How does a binder grip a surface that offers both greasy side chains and exposed backbone, with charged groups scattered around them? This site on an SCP domain-containing protein from Salix viminalis poses that problem: covering nonpolar atoms is favorable, but any polar group stripped of water needs a new partner. The binder here is a nanobody. All structures and binding effects are computed rather than measured, and they may be mistaken.

Target sequence: MRWSSTVAAFARNYTNGLRRRCRMVHSSGPYGENLAWGSADLAGTAAVKMWVDEWRYYDYDSNSCAGGECMHYTQVVWRKSVRLGCAKVRCNNGGTIISCNYDPPGNIKGERPYEFKSSS

Starting nanobody: EVQLQESGGGLVQAGGSLRLSCAASGRTISTYNMGWFRQAPGKEREFVAEILYVDGSTYYADSVKGRFTISRDNAKNTVYLQMNSLKPEDTAVYYCAAGSLSGPDGKYWGQGTQVTVSS

This is the structural model for those sequences.
Amino acid sequence: MRWSSTVAAFARNYTNGLRRRCRMVHSSGPYGENLAWGSADLAGTAAVKMWVDEWRYYDYDSNSCAGGECMHYTQVVWRKSVRLGCAKVRCNNGGTIISCNYDPPGNIKGERPYEFKSSS
Amino acid sequence: EVQLQESGGGLVQAGGSLRLSCAASGRTISTYNMGWFRQAPGKEREFVAEILYVDGSTYYADSVKGRFTISRDNAKNTVYLQMNSLKPEDTAVYYCAAGSLSGPDGKYWGQGTQVTVSS
């Protein structure tokens, strides 16, 4: 996966629009999108850890989430997504939103994020 | 789902210390970002402190940095707020909160505990 300044610019422009109300609303743009929120400053590495930590809810055999959300994780590991761009905004209320956008978008219905090899 | 109960509030003189506890039930707090918020009469609820579940990172409002410490004990399913060098401005109802990636609208809240700091 490679950094894309074009995708990052999209993320910046969209999150700037979120500053006033600080609502976790997806952009409906052309990319896959993971959002994370913190009550104060939030490190980008913490956001990624929270997204990846959803691995525990992903069931590969059924390609579904069980016990919680898992779609942030499946987007992070989406093999076909090859471009990444992220932005962080500090909201007017003091909170932080981090957005990462993925191109091509992942989480396509009926597709798995990766192929699971022999050992399992 | 998660039920939160604060305790440890009370009346304390300025310069004093107080330790708040937030006991959680229904689910373990090990997968939640835990936080404290406070609301003084006539004011909006404001952020005080947060501890992230993924790495234990802590965050504080500027008004409490250096005086307040958030901590968690996953074995006891409890979060604490140690409040030192208390000021009359710290007088408020303190709420425990448990959250995830859902943002402020997706938090679980306790019922609150009153802290009153006299001069």
């Amino acid at each position: 996966m490679r950094w894309s300044s074009t995708v990052a610019a999209f993320a910046r422009n969209y999150t700037n629009g979120l500053r006033r109300r600080c609502r976790m609303v997806h952009s409906s743009g052309p990319y896959g999108e993971n959002l994370a929120w913190g009550s104060a400053d939030l490190a980008g590495t913490a956001a990624v850890k929270m997204w990846v930590d959803e691995w525990r809810y992903y069931d590969y055999d059924s390609n579904s989430c069980a016990g919680g959300e898992c779609m942030h994780y499946t987007q992070v590991v989406w093999r076909k997504s090859v471009r990444l761009g992220c932005a962080k905004v500090r909201c007017n209320n003091g909170g932080t939103i981090i957005s990462c956008n993925y191109d091509p978008p992942g989480n396509i219905k009926g597709e798995r994020p990766y192929e699971f090899k022999s050992s399992s | 789902e998660v039920q939160l109960q604060e305790s440890g509030g009370g009346l304390v003189q300025a310069g004093g210390s107080l330790r708040l506890s937030c006991a959680a039930s229904g689910r373990t707090i090990s997968t939640y970002n835990m936080g404290w918020f406070r609301q003084a009469p006539g004011k909006e609820r404001e952020f005080v402190a947060e501890i992230l579940y993924v790495d234990g990172s802590t965050y504080y409002a500027d008004s409490v940095k250096g005086r307040f410490t958030i901590s968690r004990d996953n074995a006891k399913n409890t979060v604490y707020l140690q409040m030192n060098s208390l000021k009359p401005e710290d007088t408020a109802v303190y709420y425990c909160a448990a959250g995830s990636l859902s943002g402020p609208d997706g938090k679980y809240w306790g019922q609150g505990t009153q802290v009153t700091v006299s001069s």

Numbering runs sequentially along each chain and follows no antibody scheme. Residues belong to the binder unless marked as the target's. Each mutant is built on and compared with the reference, the best design so far, which is initially the starting nanobody.

Is L52R+Y53L+Y59R predicted to be deleterious to binding of the target?

Result: Yes, deleterious, so the reference stays. In its CDR2, Leu52 grazes target Leu42 and Ala46, Tyr53 rests on target Met50 and hydrogen-bonds to target Asp53, and Tyr59 covers target Ala40, Asp41 and Leu42. The mutant cannot be placed reliably. Losing both aromatic rings may be responsible, but no mutation is isolated.

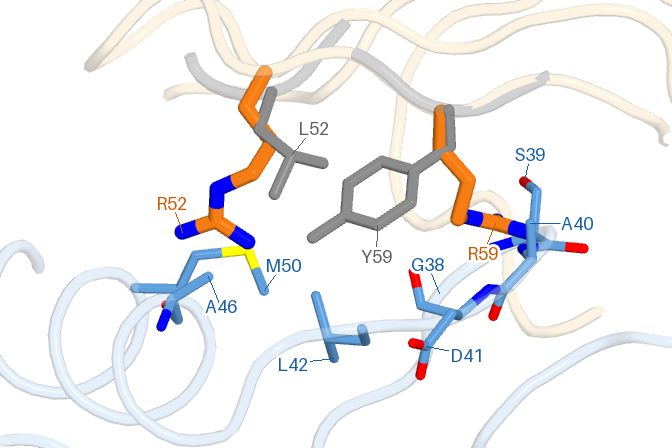
Y59R and L52R laid onto the earlier pose near target Ala40, Asp41, Leu42 and Ala46, with old side chains gray, new ones orange and target residues blue. These views use one predicted model apiece and draw its polar contacts as dashes; the description keeps to bonds found in a majority of the models.

Does Y53Q+L101V+K107P improve complementarity at the interface?

Result: Yes, predicted binding improves greatly, and this mutant becomes the reference. In CDR3, Val101 keeps leucine's contacts with target Ala36, Met50, Trp51 and His72, and its backbone gains a hydrogen bond to that histidine. Pro107 replaces lysine against target Trp37, while Gln53 loses the bond to target Asp53 and only brushes target Met50. The pose shifts: Asn33 now bonds to the backbone of target Trp37, and framework Phe37 meets target Trp37 and Ser39, though Tyr59 and Pro104 give up contacts. A more compact, stiffer CDR3 may seat better, but the gain belongs to the set.

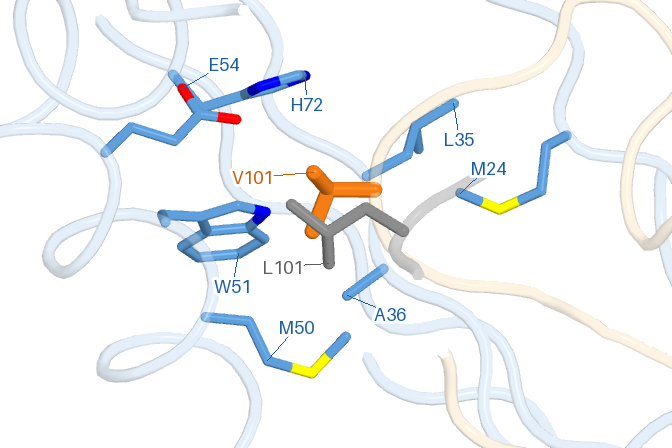
L101V among target Ala36, Met50, Trp51 and His72.

Does the E50R+G103E+G106R mutant gain or lose affinity for the target?

Result: It loses a great deal of predicted affinity. In the reference, Glu50 of CDR2 hydrogen-bonds to target Ser39 and Ala40, Gly103 skims target Met24, and Gly106 pairs backbone to backbone with that methionine. No dependable pose emerges for the mutant. Arginine cannot accept hydrogen bonds as glutamate does, and replacing both glycines may also crowd CDR3.

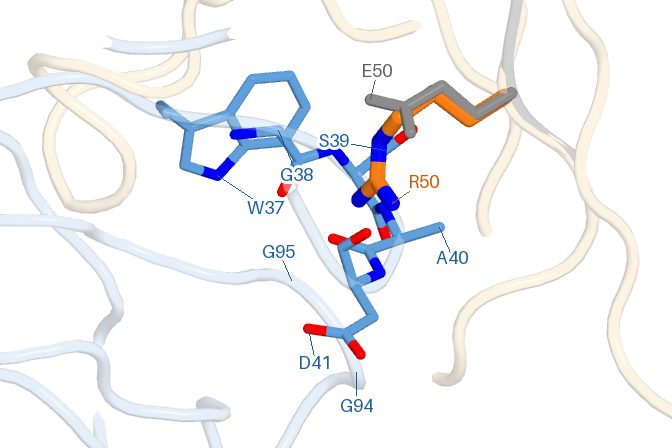
E50R laid onto the earlier pose beside target Gly38, Ser39 and Ala40.

If N33I were adopted, would it be worth keeping?

Result: No, predicted binding declines sharply, and the binder's placement becomes uncertain. Asn33 in CDR1 lies against target Met50 and hydrogen-bonds to the backbone of target Trp37. Isoleucine could offer nonpolar contact, but its branched side chain cannot make that bond, which suggests that the amide matters.

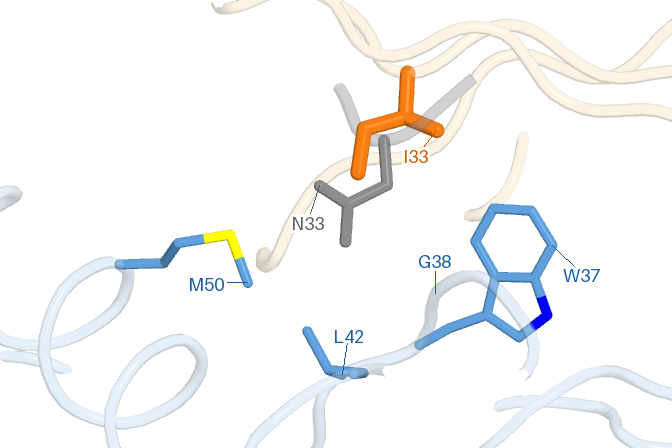
N33I beside target Trp37, Gly38, Leu42 and Met50.

Is Q53I expected to harm binding?

Result: Yes, it is predicted to be strongly deleterious. Gln53 makes only glancing contact with target Met50, and the isoleucine mutant has no trustworthy pose. So faint a contact does not explain so large a loss, but hydrophobicity alone is apparently not enough beside this methionine.

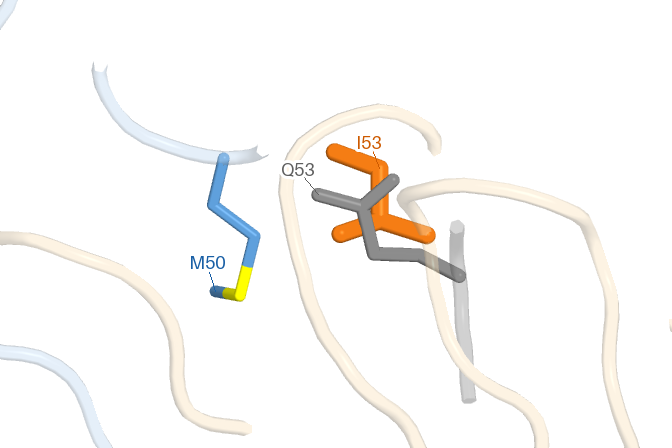
Q53I beside target Met50.

Does E50Q+V54W+P107Q make for a better fit with the target?

Result: No, modelled binding worsens greatly, with no reliable pose to inspect. Gln50 removes the charge from the group that holds target Ser39 and Ala40. Trp54 adds bulk where valine meets target Lys49, and Gln107 replaces the ring lying on target Trp37 with a flexible polar chain. Any of these could contribute.

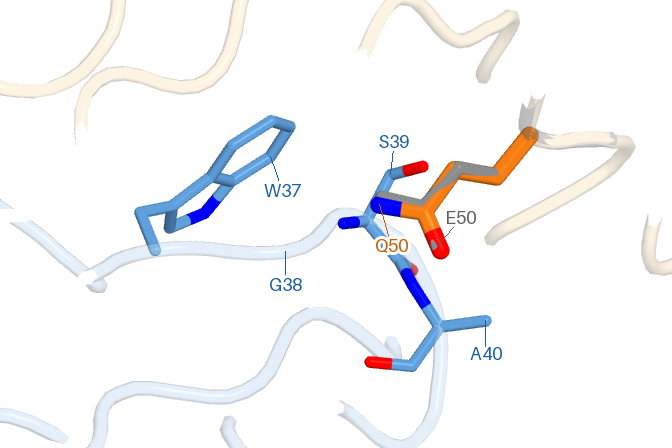
E50Q laid onto the earlier pose near target Trp37, Gly38, Ser39 and Ala40.

Is affinity gained or lost with S100R?

Result: Predicted affinity is lost. Arg100 in CDR3 keeps serine's backbone bond to target Trp37 and adds a salt bridge to target Glu69, while Ser102 gains bonds to target His26 and Leu35. However, Val101 parts from target Ala36, and Phe37 from target Asn93. The lost packing may outweigh the new polar contacts, which must compete with water.

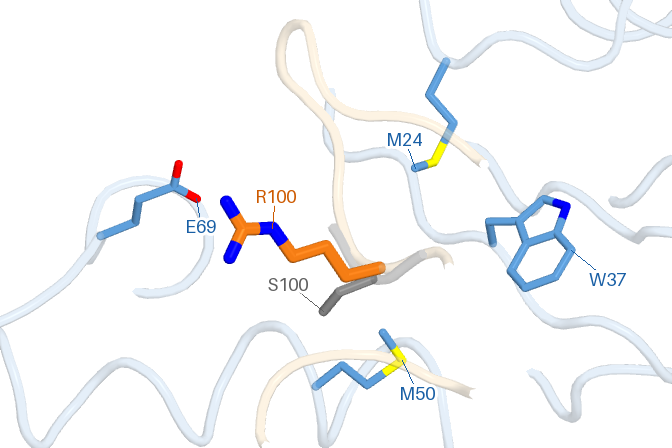
S100R among target Met24, Trp37, Met50 and Glu69.

Would G99P+P104I+D105L be worth keeping for binding purposes?

Result: No, computed binding falls steeply, and the mutant has no well-defined placement. In the reference, Gly99 lightly touches target Trp37, Pro104 skirts target Met24 and Val25, and Asp105 forms a salt bridge with target Arg23. Leucine cannot keep that bridge, and adding one proline while removing another probably reshapes CDR3.

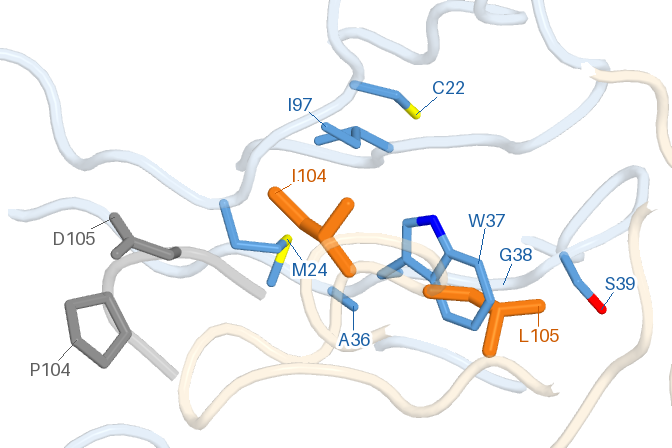
P104I and D105L laid onto the earlier pose near target Cys22, Met24 and Trp37.

Is S100D deleterious to binding?

Result: Yes, severely so in the prediction, which yields no convincing pose. Ser100 bonds to target Trp37 through its backbone, which aspartate could in principle also do. Repulsion from target Glu69 is plausible, but since arginine also fares worse than serine, the position may prefer a small, neutral side chain.

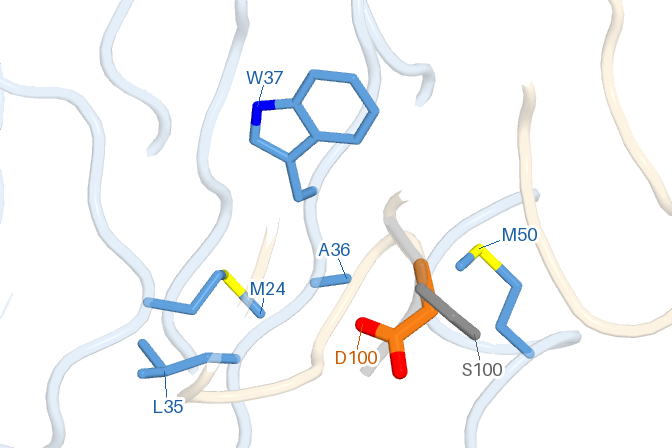
S100D laid onto the earlier pose near target Leu35, Ala36 and Trp37.

Does P107I improve complementarity with the target?

Result: No, predicted binding worsens. Ile107 retains proline's contact with target Trp37 and also reaches target Cys22 and Met24, so the contacts do not account for the decline. Proline's restraint of the backbone may be worth more than the added nonpolar surface.

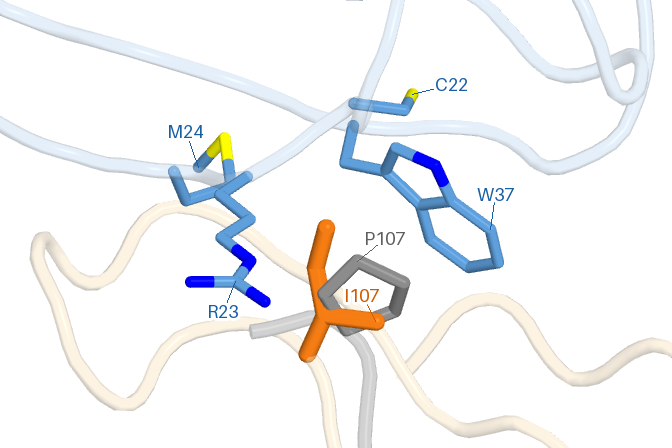
P107I beside target Cys22, Arg23, Met24 and Trp37.

Does the E50L mutant gain or lose affinity?

Result: It loses heavily in predicted affinity and cannot be positioned with confidence. Glu50 lies along target Gly38, Ser39 and Ala40, bonding to the backbone of the latter two and to the serine hydroxyl. Leucine presumably leaves those groups without a partner. This single mutation shows that replacing Glu50 can be costly by itself.

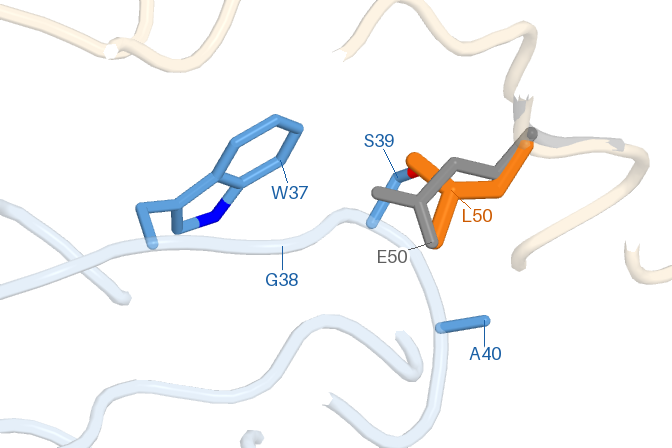
E50L laid onto the earlier pose beside target Gly38, Ser39 and Ala40.

If Q53Y were adopted, would it be worth keeping?

Result: Yes, predicted binding improves greatly, and this mutant becomes the reference. The restored Tyr53 settles against target Met50, which glutamine hardly reaches, although Phe37 loses touch with target Trp37 and Asn93. Aromatic rings often pair well with methionine sulfur, a likely reason for the gain. The earlier triple mutant therefore seems to succeed despite Y53Q; L101V+K107P carry forward.

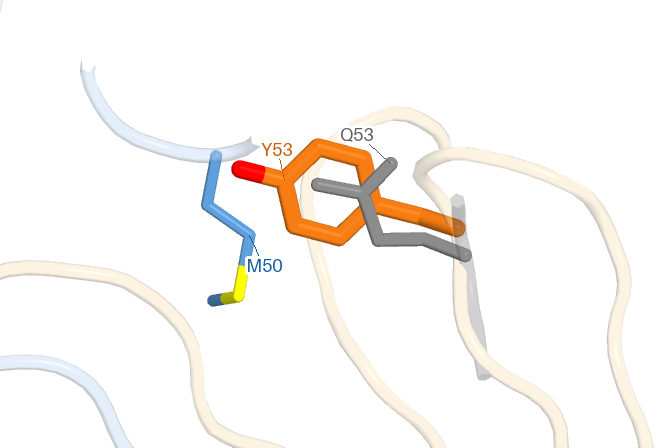
Q53Y beside target Met50.

Is P107E detrimental to binding of the target?

Result: Yes, the computed loss is large. Where proline leans on target Trp37, Glu107 finds no lasting contact, and neighboring Gly106 loses its backbone bond to target Met24. A flexible, charged residue seems both to suit the tryptophan poorly and to loosen this end of CDR3.

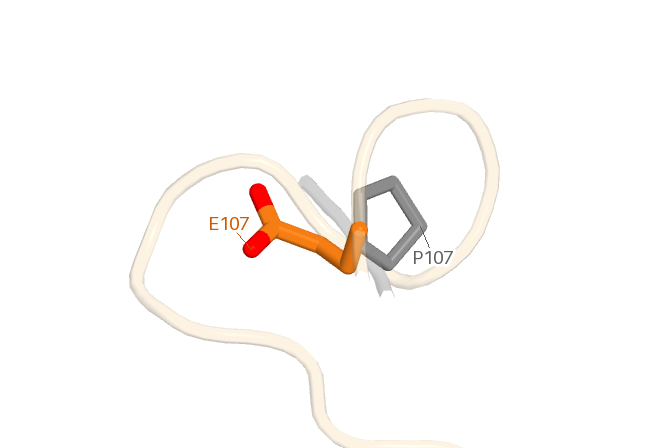
P107E with the old binder laid onto the new pose and no target residues drawn.

Does G106S improve the fit at the interface?

Result: Yes, predicted binding improves, and G106S joins the reference. Ser106 keeps glycine's backbone bond to target Met24, while Ser102 gains a hydrogen bond to target Glu69. The new side chain adds no target contact of its own, so it may act indirectly, by limiting the loop's flexibility.

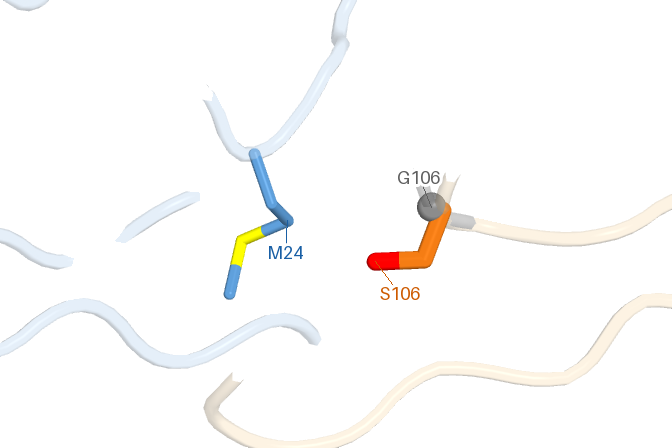
G106S beside target Met24.

Does M34I+L52Y+S100N raise or lower affinity?

Result: It lowers predicted affinity. Ile34 in CDR1 just grazes target Ser39, as methionine does, and Asn100 preserves the backbone bond to target Trp37. Tyr52 keeps leucine's contact with target Leu42 and extends to target Ala46. Nothing in these contacts explains the loss or singles out a mutation.

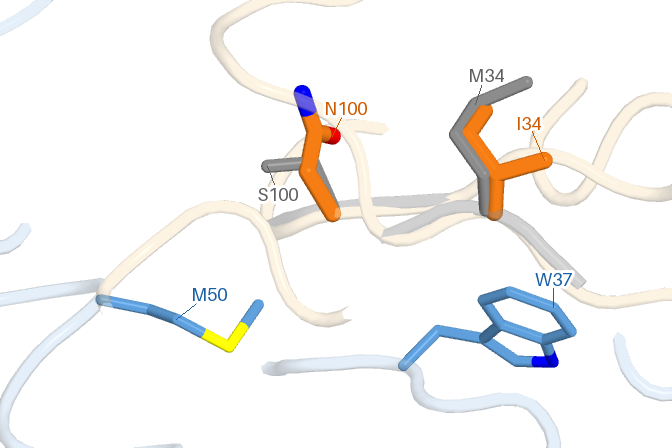
S100N and M34I with target Trp37 and Met50.

Would N33Y+G35A+S102E be worth adopting?

Result: No, binding is expected to decline greatly, and no clear pose is found. The set removes the Asn33 amide that bonds to target Trp37, adds a methyl where Gly35 approaches target Ser39, and puts an acid where Ser102 bonds to target Glu69. Crowding and charge repulsion are both plausible, and the outcome agrees with the sensitivity seen in N33I.

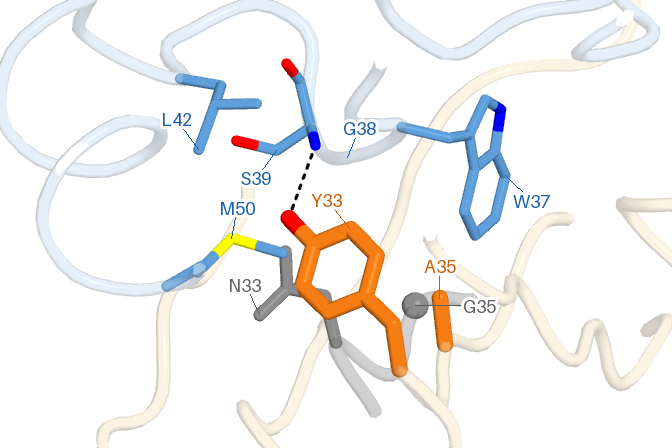
N33Y and G35A near target Trp37, Gly38, Ser39 and Met50.

Is S106T deleterious to binding?

Result: Yes, it is predicted to be deleterious. Thr106 maintains the backbone bond to target Met24, and Asn33 even gains packing against target Trp37, so the contacts offer no explanation. Threonine's branching may favor a less suitable backbone shape than either serine or glycine allows.

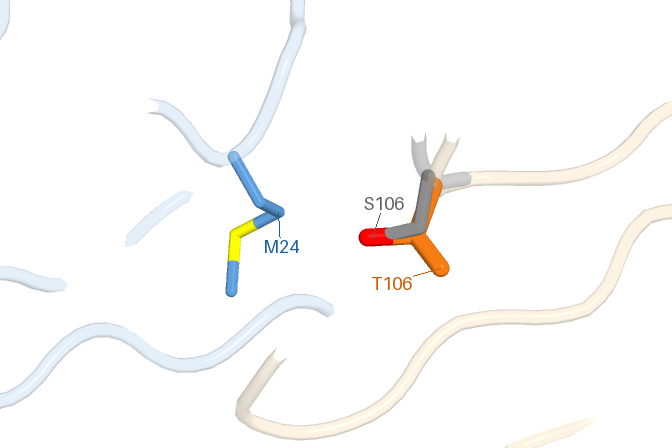
S106T beside target Met24.

Does Y53E improve complementarity at the interface?

Result: No, modelled binding worsens. Glu53 still lies against target Met50, and Phe37 regains contact with target Trp37. Glutamate probably covers the methionine less effectively than a flat aromatic ring, consistent with glutamine and isoleucine also falling short of tyrosine.

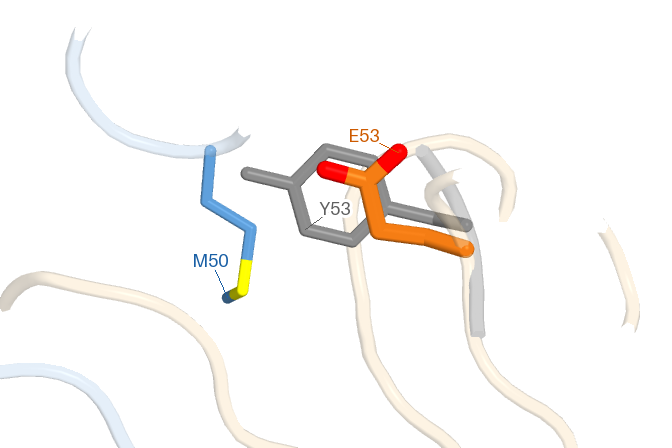
Y53E beside target Met50.

Which design comes out best overall?

It is the starting nanobody with L101V+G106S+K107P, with Tyr53 back in place. It is predicted to bind far better than the start, and its interface is modelled with confidence.

Final nanobody: EVQLQESGGGLVQAGGSLRLSCAASGRTISTYNMGWFRQAPGKEREFVAEILYVDGSTYYADSVKGRFTISRDNAKNTVYLQMNSLKPEDTAVYYCAAGSVSGPDSPYWGQGTQVTVSS

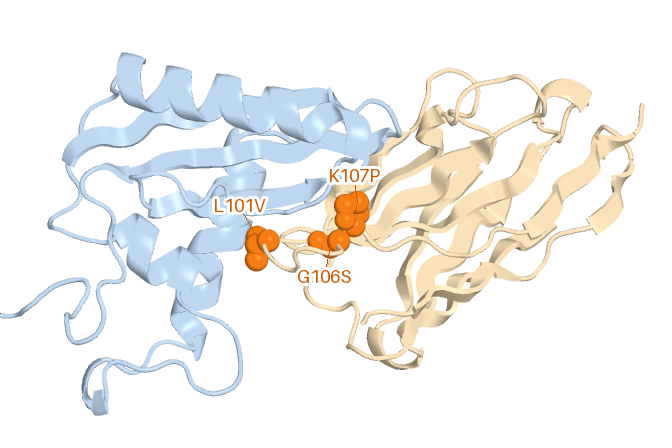
The whole final complex, with the target pale blue, the binder pale orange and the side chains that differ from the start as orange spheres.

What does this target want from a binder?

The predictions favor partners for its exposed backbone: a glutamate at binder position 50 for target Ser39 and Ala40, an asparagine at 33 for target Trp37, and serines at 100 and 106, whose own backbones pair with target Trp37 and Met24 respectively.

For the nonpolar surface, they favor an aromatic Tyr53 on target Met50, a compact Val101 among target Ala36, Met50, Trp51 and His72, and a rigid Pro107 on target Trp37, although the valine is never tested alone. Phe37, Phe47, Leu52, Val54 and Ala97 supply further packing, while Ser102 bonds to target Glu69 and Asp105 pairs with target Arg23. The individual worth of these supporting contacts is untested.

The predictions disfavor nonpolar replacements at binder positions 33 and 50, either charge at 100, branching at 106, and giving up the ring at 53 or 107. Extra contacts alone are a poor guide here, since several mutants add them and are still predicted to bind less well.